The target was the PpiC domain of the chaperone SurA from Bordetella avium.

Target sequence: VTQTHARHILIKTSAVMSDQQARQRLEQVRQRLESGSAKFEDMARQYSQDATAPQGGDLGWVNPGEMVPSFEAAMNSLKPGEISQPVESPFGWHLVQVLE

Starting nanobody, numbered sequentially along the chain: QWQLVESGGGLVQAGGSLRLSCTASGRTISTVAMGWYRQTAGNEREWVAYIDTDGYTRYADSVKGRFTISRDNAKNTVYLQMNSLKPEDTAVYYCAALETPSGIPVLPRPKISWGQGTPVTVSS

A model of the two together, with the target as the first chain:
Amino acid sequence: VTQTHARHILIKTSAVMSDQQARQRLEQVRQRLESGSAKFEDMARQYSQDATAPQGGDLGWVNPGEMVPSFEAAMNSLKPGEISQPVESPFGWHLVQVLE
Amino acid sequence: QWQLVESGGGLVQAGGSLRLSCTASGRTISTVAMGWYRQTAGNEREWVAYIDTDGYTRYADSVKGRFTISRDNAKNTVYLQMNSLKPEDTAVYYCAALETPSGIPVLPRPKISWGQGTPVTVSS
Repeated sequence: VTQTHARHILIKTSAVMSDQQARQRLEQVRQRLESGSAKFEDMARQYSQDATAPQGGDLGWVNPGEMVPSFEAAMNSLKPGEISQPVESPFGWHLVQVLE
Repeated sequence: QWQLVESGGGLVQAGGSLRLSCTASGRTISTVAMGWYRQTAGNEREWVAYIDTDGYTRYADSVKGRFTISRDNAKNTVYLQMNSLKPEDTAVYYCAALETPSGIPVLPRPKISWGQGTPVTVSS
């Protein structure tokens, strides 16, 4: 069984946060992460609406089948160190990074 | 443990409508987010619709404006009203309960309880 160490940043959609707005915000965060001008853990603490935000979005080691299908597909497509494009889930939109 | 039972699937002509039902037993749906997924042969299950405990709904782009998810907590039932059906909507539709682990609310990692599925065929 292969485990993946991953972290993520979630922006939830709601009546006041549209899909487009959530994606746009995550695209801006992604650009800062890719340029090196921000740390992932700081962006998670600042922007993420998941309970993992205080821990830098850290999901720990993830077993196959633990994540919602769209998130897991995106996570499994990444090489270590890579950060995804914004990924849709039932909850909203995510940036995902595989660490190992 | 949950049991989720879907019903309402079947054969329908393109442009038609179906209403799927998912009745839960063993636990109340009032405290969990619910969703519908669908799966075609050889593919992963695809998210279709989501409703949270407060009644906020979300839909995949492919079904927006055509499908409506709703919940009736008193009947422990979730519905998917499917209008303007297209052949591309042909799939097995699964009801899902999206539970977070106790004390660890990690949203991309809910425990997912699945129904057995109800097939929908949309003919042209």

All structures and outcomes below were computed predictions, and none was confirmed by experiment.

## Variant 1

Y50W+Y56H, both in the binder's CDR2, was predicted to be harmful relative to the starting nanobody, the initial parent sequence. Y50 had rested against target loop residues P90 and F91, while Y56 had packed against and hydrogen-bonded to target T13 and S14. The variant could not be placed reliably on the target, so the effects of enlarging one ring and shrinking the other were unresolved.

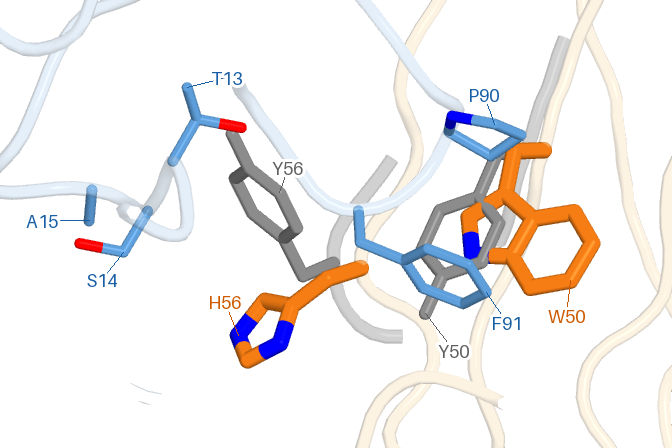
Y50W+Y56H beside target T13, S14, A15, P90 and F91, with old side chains in gray, new ones in orange and target residues in blue. Only one of the repeated predictions is pictured each time, with dashes for its possible hydrogen bonds; the text goes by what most predictions agree on, which may be fewer bonds.

## Variant 2

R58T+P108W was expected to hurt. Binder R58 had formed salt bridges with target D19 and E88 and hydrogen bonds to T13 and the S89 and P90 backbone. In CDR3, P108 had nestled among target H8, L59, M67, F71 and H94. No dependable binding pose emerged; threonine may have been too short for the polar partners, or tryptophan too large for the proline's site.

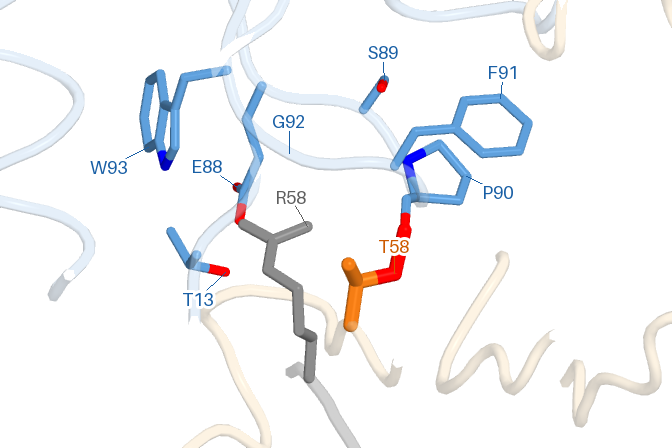
R58T near target T13 and E88 through W93.

## Variant 3

The mutations Y56L+R109M were predicted to be harmful. Binder R109, in CDR3, had paired with target E66, lain against M67 and hydrogen-bonded to the L59 backbone. The variant's placement was uncertain, but neither nonpolar replacement could have reproduced the original side chain's polar interactions.

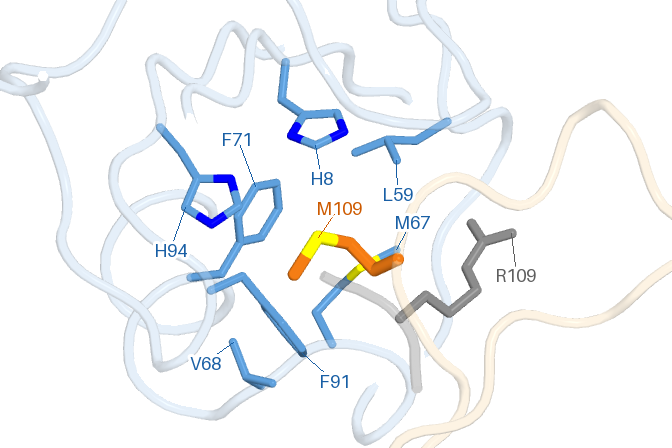
R109M with target H8, L59, M67, V68, F71, F91 and H94.

## Variant 4

In CDR3, P105L+I112M was predicted to be harmless, though without benefit, and the parent sequence was retained. P105 had leaned on target A51, and I112 had only grazed target V68. Such light contacts may explain the tolerance, although the variant's own pose was unreliable.

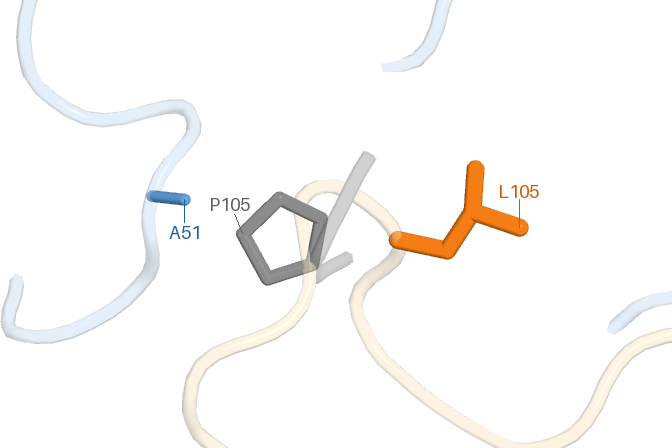
P105L beside target A51, with the variant overlaid on the parent pose.

## Variant 5

Y50R+Y56E was expected to hurt. Charged side chains replaced the binder tyrosines that had covered target P90 and F91 and target T13 and S14, respectively. Poorer packing against these loops was a plausible cause, but there was no trustworthy model of the complex to confirm it.

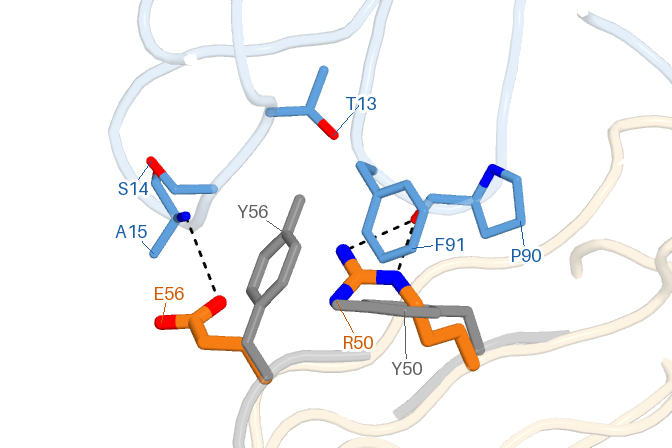
Y50R+Y56E with target T13, S14, A15, P90 and F91.

## Variant 6

The CDR2 pair Y56D+R58N was predicted to be harmful. Both original residues had hydrogen-bonded to target T13, and R58 had also offset the negative charges of target D19 and E88. The new contacts could not be established, but the shorter side chains may have fallen short of these partners.

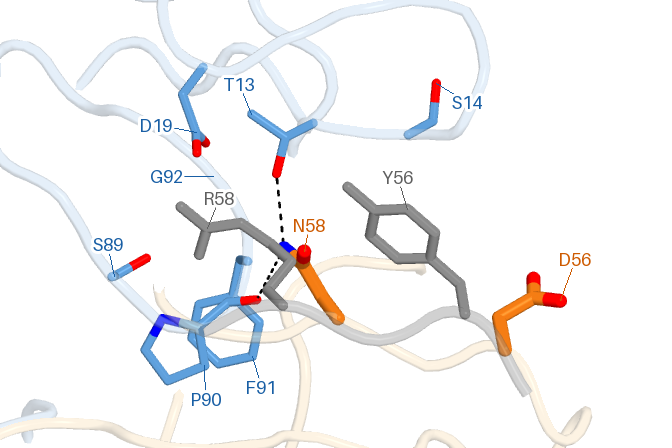
Y56D+R58N near target T13, S14, D19 and S89 through G92.

## Variant 7

R58W+L107A was expected to hurt. Tryptophan could not maintain the binder's salt bridges from position 58, and alanine trimmed a CDR3 side chain that had touched target L10, K12 and F91. With no settled pose and both mutations made together, the loss could not be assigned to either.

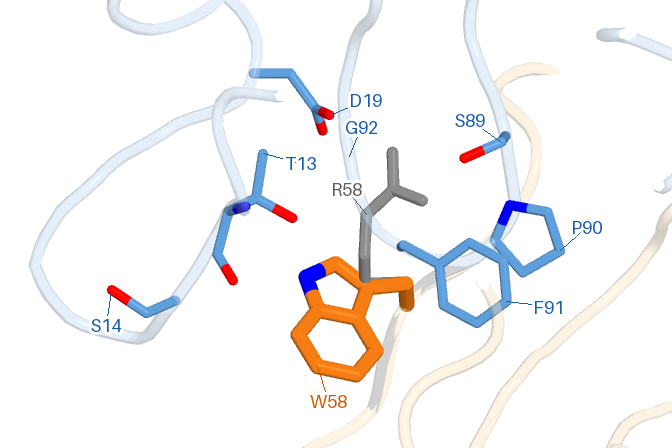
R58W overlaid on the parent pose, near target T13, S14, D19 and S89 through G92.

## Variant 8

For Y56H+L107W, the predicted effect was harmful. Histidine removed the tyrosine hydroxyl near target T13 and S14, while tryptophan added bulk where leucine had met target L10, K12 and F91. Either could have disturbed the fit, which remained poorly defined.

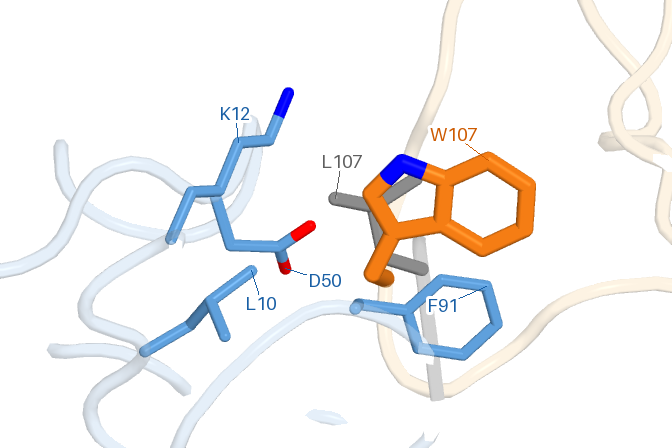
L107W with target L10, K12, D50 and F91.

## Variant 9

R58Y+R109Q was predicted to be harmful. It neutralized the binder arginines that had paired with target D19 and E88 from CDR2 and with target E66 from CDR3. Reduced charge complementarity was a possible explanation, though no reliable geometry was obtained.

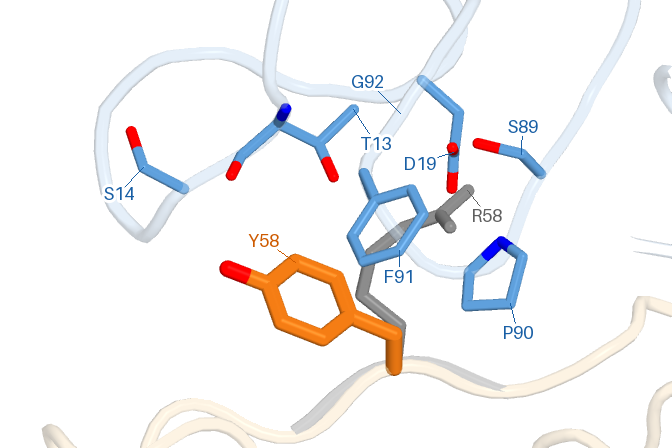
R58Y superimposed on the parent pose, beside target T13, S14, D19 and S89 through G92.

## Variant 10

R58H+I104Y was predicted to be helpful and became the parent sequence. Binder H58 gave up the salt bridges but hydrogen-bonded to target T13, D19 and the P90 backbone, with its ring against T13 and P90. This suggested that a compact polar ring could stand in for arginine. Position 104, in CDR3, made no persistent contact before or after.

Elsewhere, binder Y56 gained a hydrogen bond to the target T13 backbone, while framework D61 came near the like charges of target D19 and E88. Neither mutation's share of the net gain was isolated.

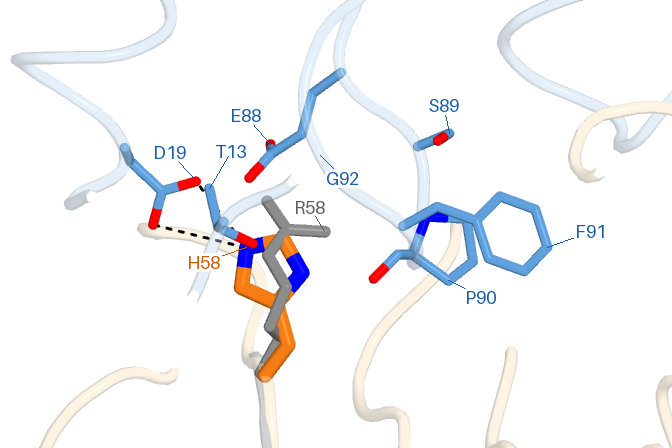
R58H among target T13, D19 and E88 through G92.

## Variant 11

Y56E+L107P was expected to hurt severely. Glutamate removed the binder's aromatic ring from target T13 and S14. The backbone of L107 had hydrogen-bonded to target D50, and proline, which lacks an amide hydrogen and restricts the chain, may have disrupted that bond. The complex was too uncertain to check either explanation.

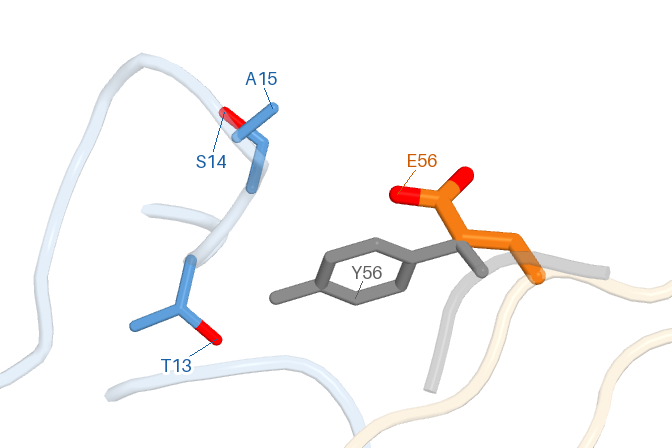
Y56E beside target T13, S14 and A15.

## Variant 12

D54G+L98Y was expected to help, and both mutations were carried forward. In CDR3, L98 had only brushed target V68 and F91, whereas Y98 packed against P90 and F91. Position 54, in CDR2, had no lasting contact in either form. An aromatic ring plausibly suited the target's proline and phenylalanine surface, although an indirect contribution from glycine could not be excluded.

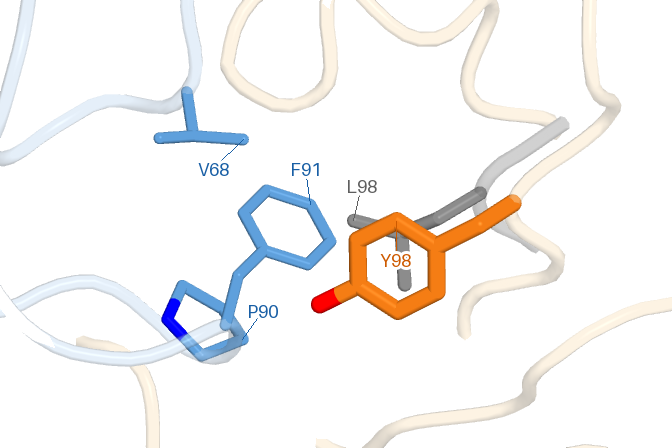
L98Y with target V68, P90 and F91.

## Variant 13

The CDR3 mutations Y98R+Y104H were predicted to be very harmful. Y98 had covered target P90 and F91, while Y104 had made only glancing contact with target A51. Placing a charge at the nonpolar patch seemed the likelier cause, but the variant gave no credible pose.

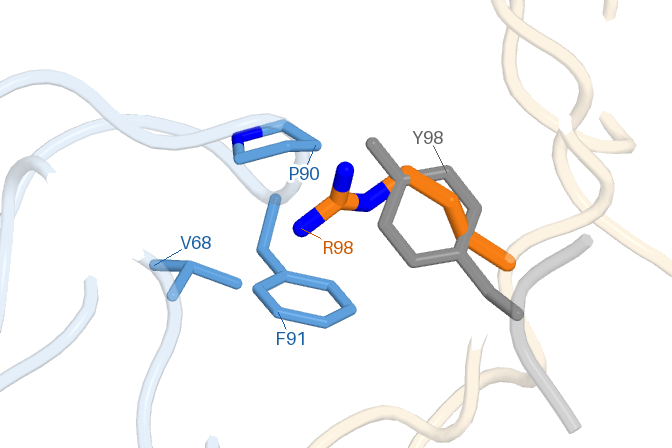
Y98R with target V68, P90 and F91.

## Variant 14

T100W+L107A was expected to help greatly and became the new parent sequence. Binder T100 had lacked a stable contact, whereas W100 reached target F91. A107 lost the leucine's packing against target L10 but still touched F91 and kept the backbone hydrogen bond to D50. Binder R109 also gained a hydrogen bond to the target W61 backbone.

L107A had also appeared in the unfavorable variant 7, with a different partner and parent. Here, added aromatic packing may have outweighed the lost leucine contact, or alanine may have made room for tryptophan around target F91.

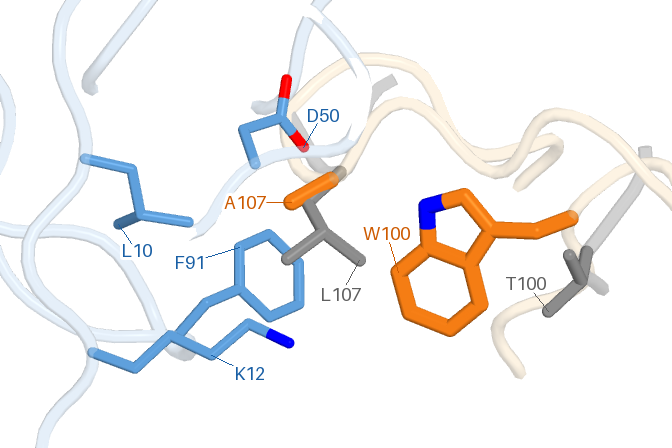
T100W+L107A near target L10, K12, D50 and F91.

## Variant 15

Y56L+W100F was predicted to be strongly harmful. Binder F100 still met target F91, but L56 lost all of the tyrosine's hydrogen bonding and packing with target T13 and S14. This pointed to position 56, in line with its earlier replacements, though the smaller ring at 100 may have contributed. A new salt bridge from binder D61 to target R23 and packing of binder Y98 against target P90 did not compensate.

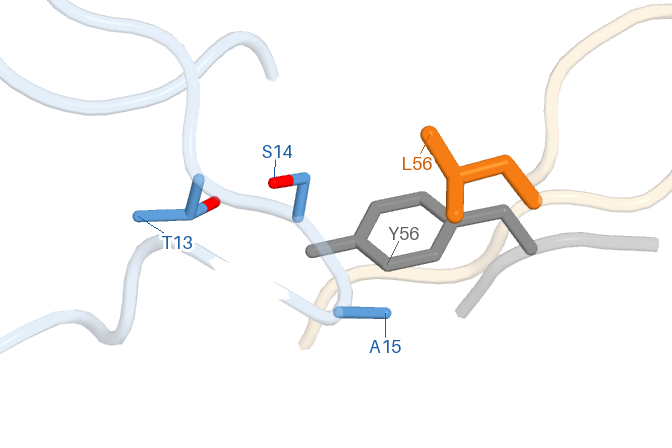
Y56L beside target T13, S14 and A15.

## Variant 16

Y104W+P108I was expected to hurt badly. In the parent sequence, Y104 had by now settled against target A51 and hydrogen-bonded to Q55; W104 merely skimmed A51. Binder I108 retained only target M67, losing H8, F71, H94 and the backbone hydrogen bond with V68. Binder Y56 also lost its packing against target T13, suggesting a disturbance that spread beyond CDR3.

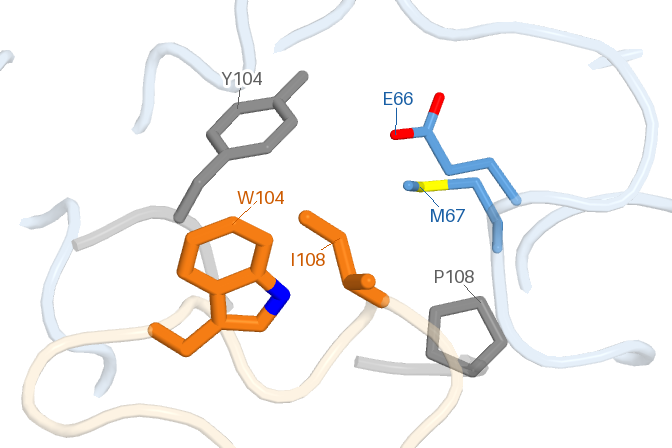
Y104W+P108I near target E66 and M67, with the parent binder overlaid on the new pose.

## Variant 17

The combination Y104I+P108V was predicted to be very harmful. Binder I104 lost contact with target A51 and Q55. V108 preserved the backbone bond to target V68 and most of the proline's packing, losing H94 while adding L59 and V68. The contacts at 108 thus did little to explain so large a decline, which may have reflected loss of the tyrosine's interactions or of proline's rigidity.

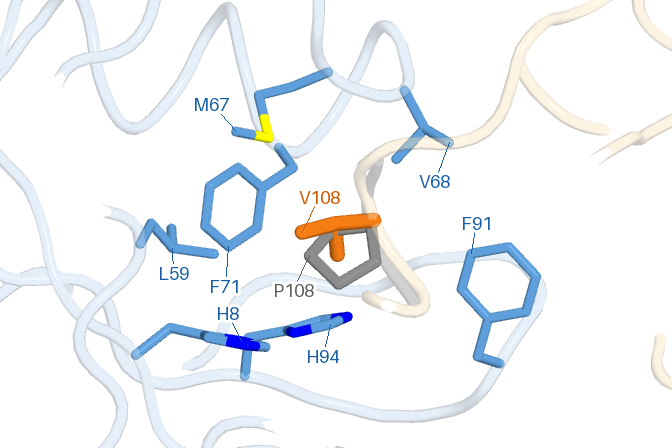
P108V among target H8, L59, M67, V68, F71, F91 and H94.

## Variant 18

R109M+P110W was expected to hurt substantially. Binder M109 lay against target L59 and M67 but lacked the salt bridge to E66 and the hydrogen bonds to the L59 and W61 backbone. W110 touched target F91 instead of V68, and binder H58 no longer packed against target P90. New contacts from binder Y98 to target P90 and binder I112 to target V68 apparently could not offset these losses.

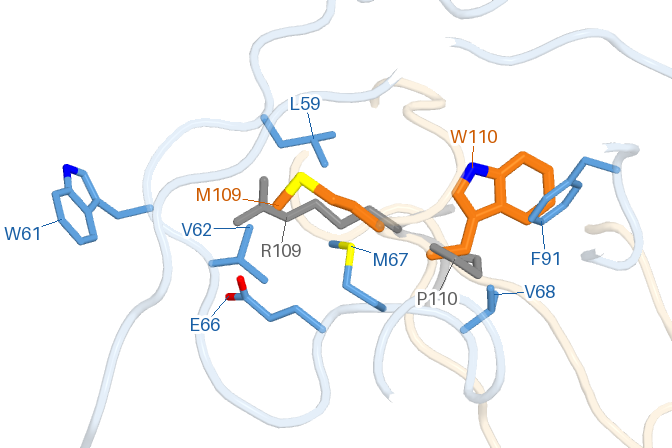
R109M+P110W with target L59, W61, V62, E66, M67, V68 and F91.

## Variant 19

For Y56T+P110F, the predicted effect was severely harmful. Threonine probably lacked the tyrosine's reach toward target T13 and S14, and phenylalanine replaced a compact proline seated on target V68. No well-defined complex was available to separate these effects.

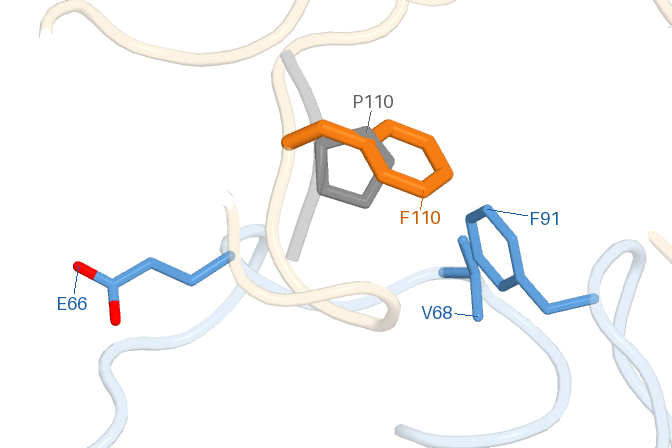
P110F near target E66, V68 and F91.

## Final design and target preferences

The best design was variant 14, which carried D54G+R58H+L98Y+T100W+I104Y+L107A. Its interface was modelled with confidence and predicted to be far better than that of the starting nanobody.

Final sequence: QWQLVESGGGLVQAGGSLRLSCTASGRTISTVAMGWYRQTAGNEREWVAYIDTGGYTHYADSVKGRFTISRDNAKNTVYLQMNSLKPEDTAVYYCAAYEWPSGYPVAPRPKISWGQGTPVTVSS

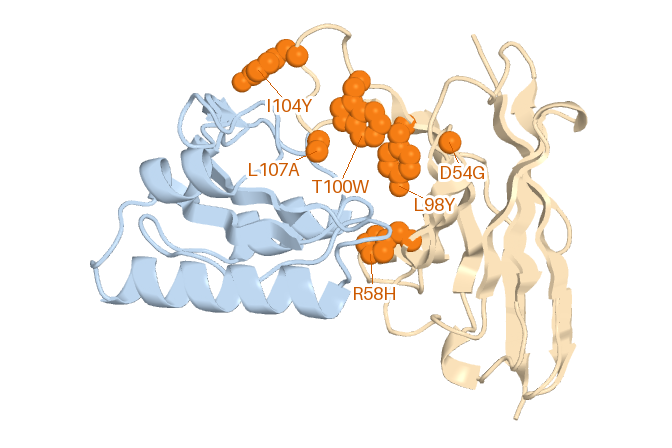
The final complex, with the target in pale blue, the binder in pale orange and side chains that differ from the start as orange spheres.

Because mutations were always paired, preferences at single positions remained inferences. The predictions favored aromatic side chains around the target's P90 and F91 loop, supplied by binder W47, Y50, Y98 and W100. Alongside W100, alanine sufficed at binder position 107, whose backbone bonded to target D50. At the polar patch formed by target T13, S14 and D19, they favored hydrogen-bonding rings, Y56 and H58, with framework K64 providing a salt bridge to D19.

In CDR3, the predictions favored tyrosine at 104 for target A51 and Q55, proline at 108 for the site lined by target H8, M67, F71 and H94, arginine at 109 for target E66 and the nearby backbone, and proline at 110 against target V68. They argued against replacing binder Y56, introducing charge at 50 or 98, neutralizing R109, placing proline or tryptophan at 107, or exchanging the prolines at 108 and 110 for branched or bulky side chains.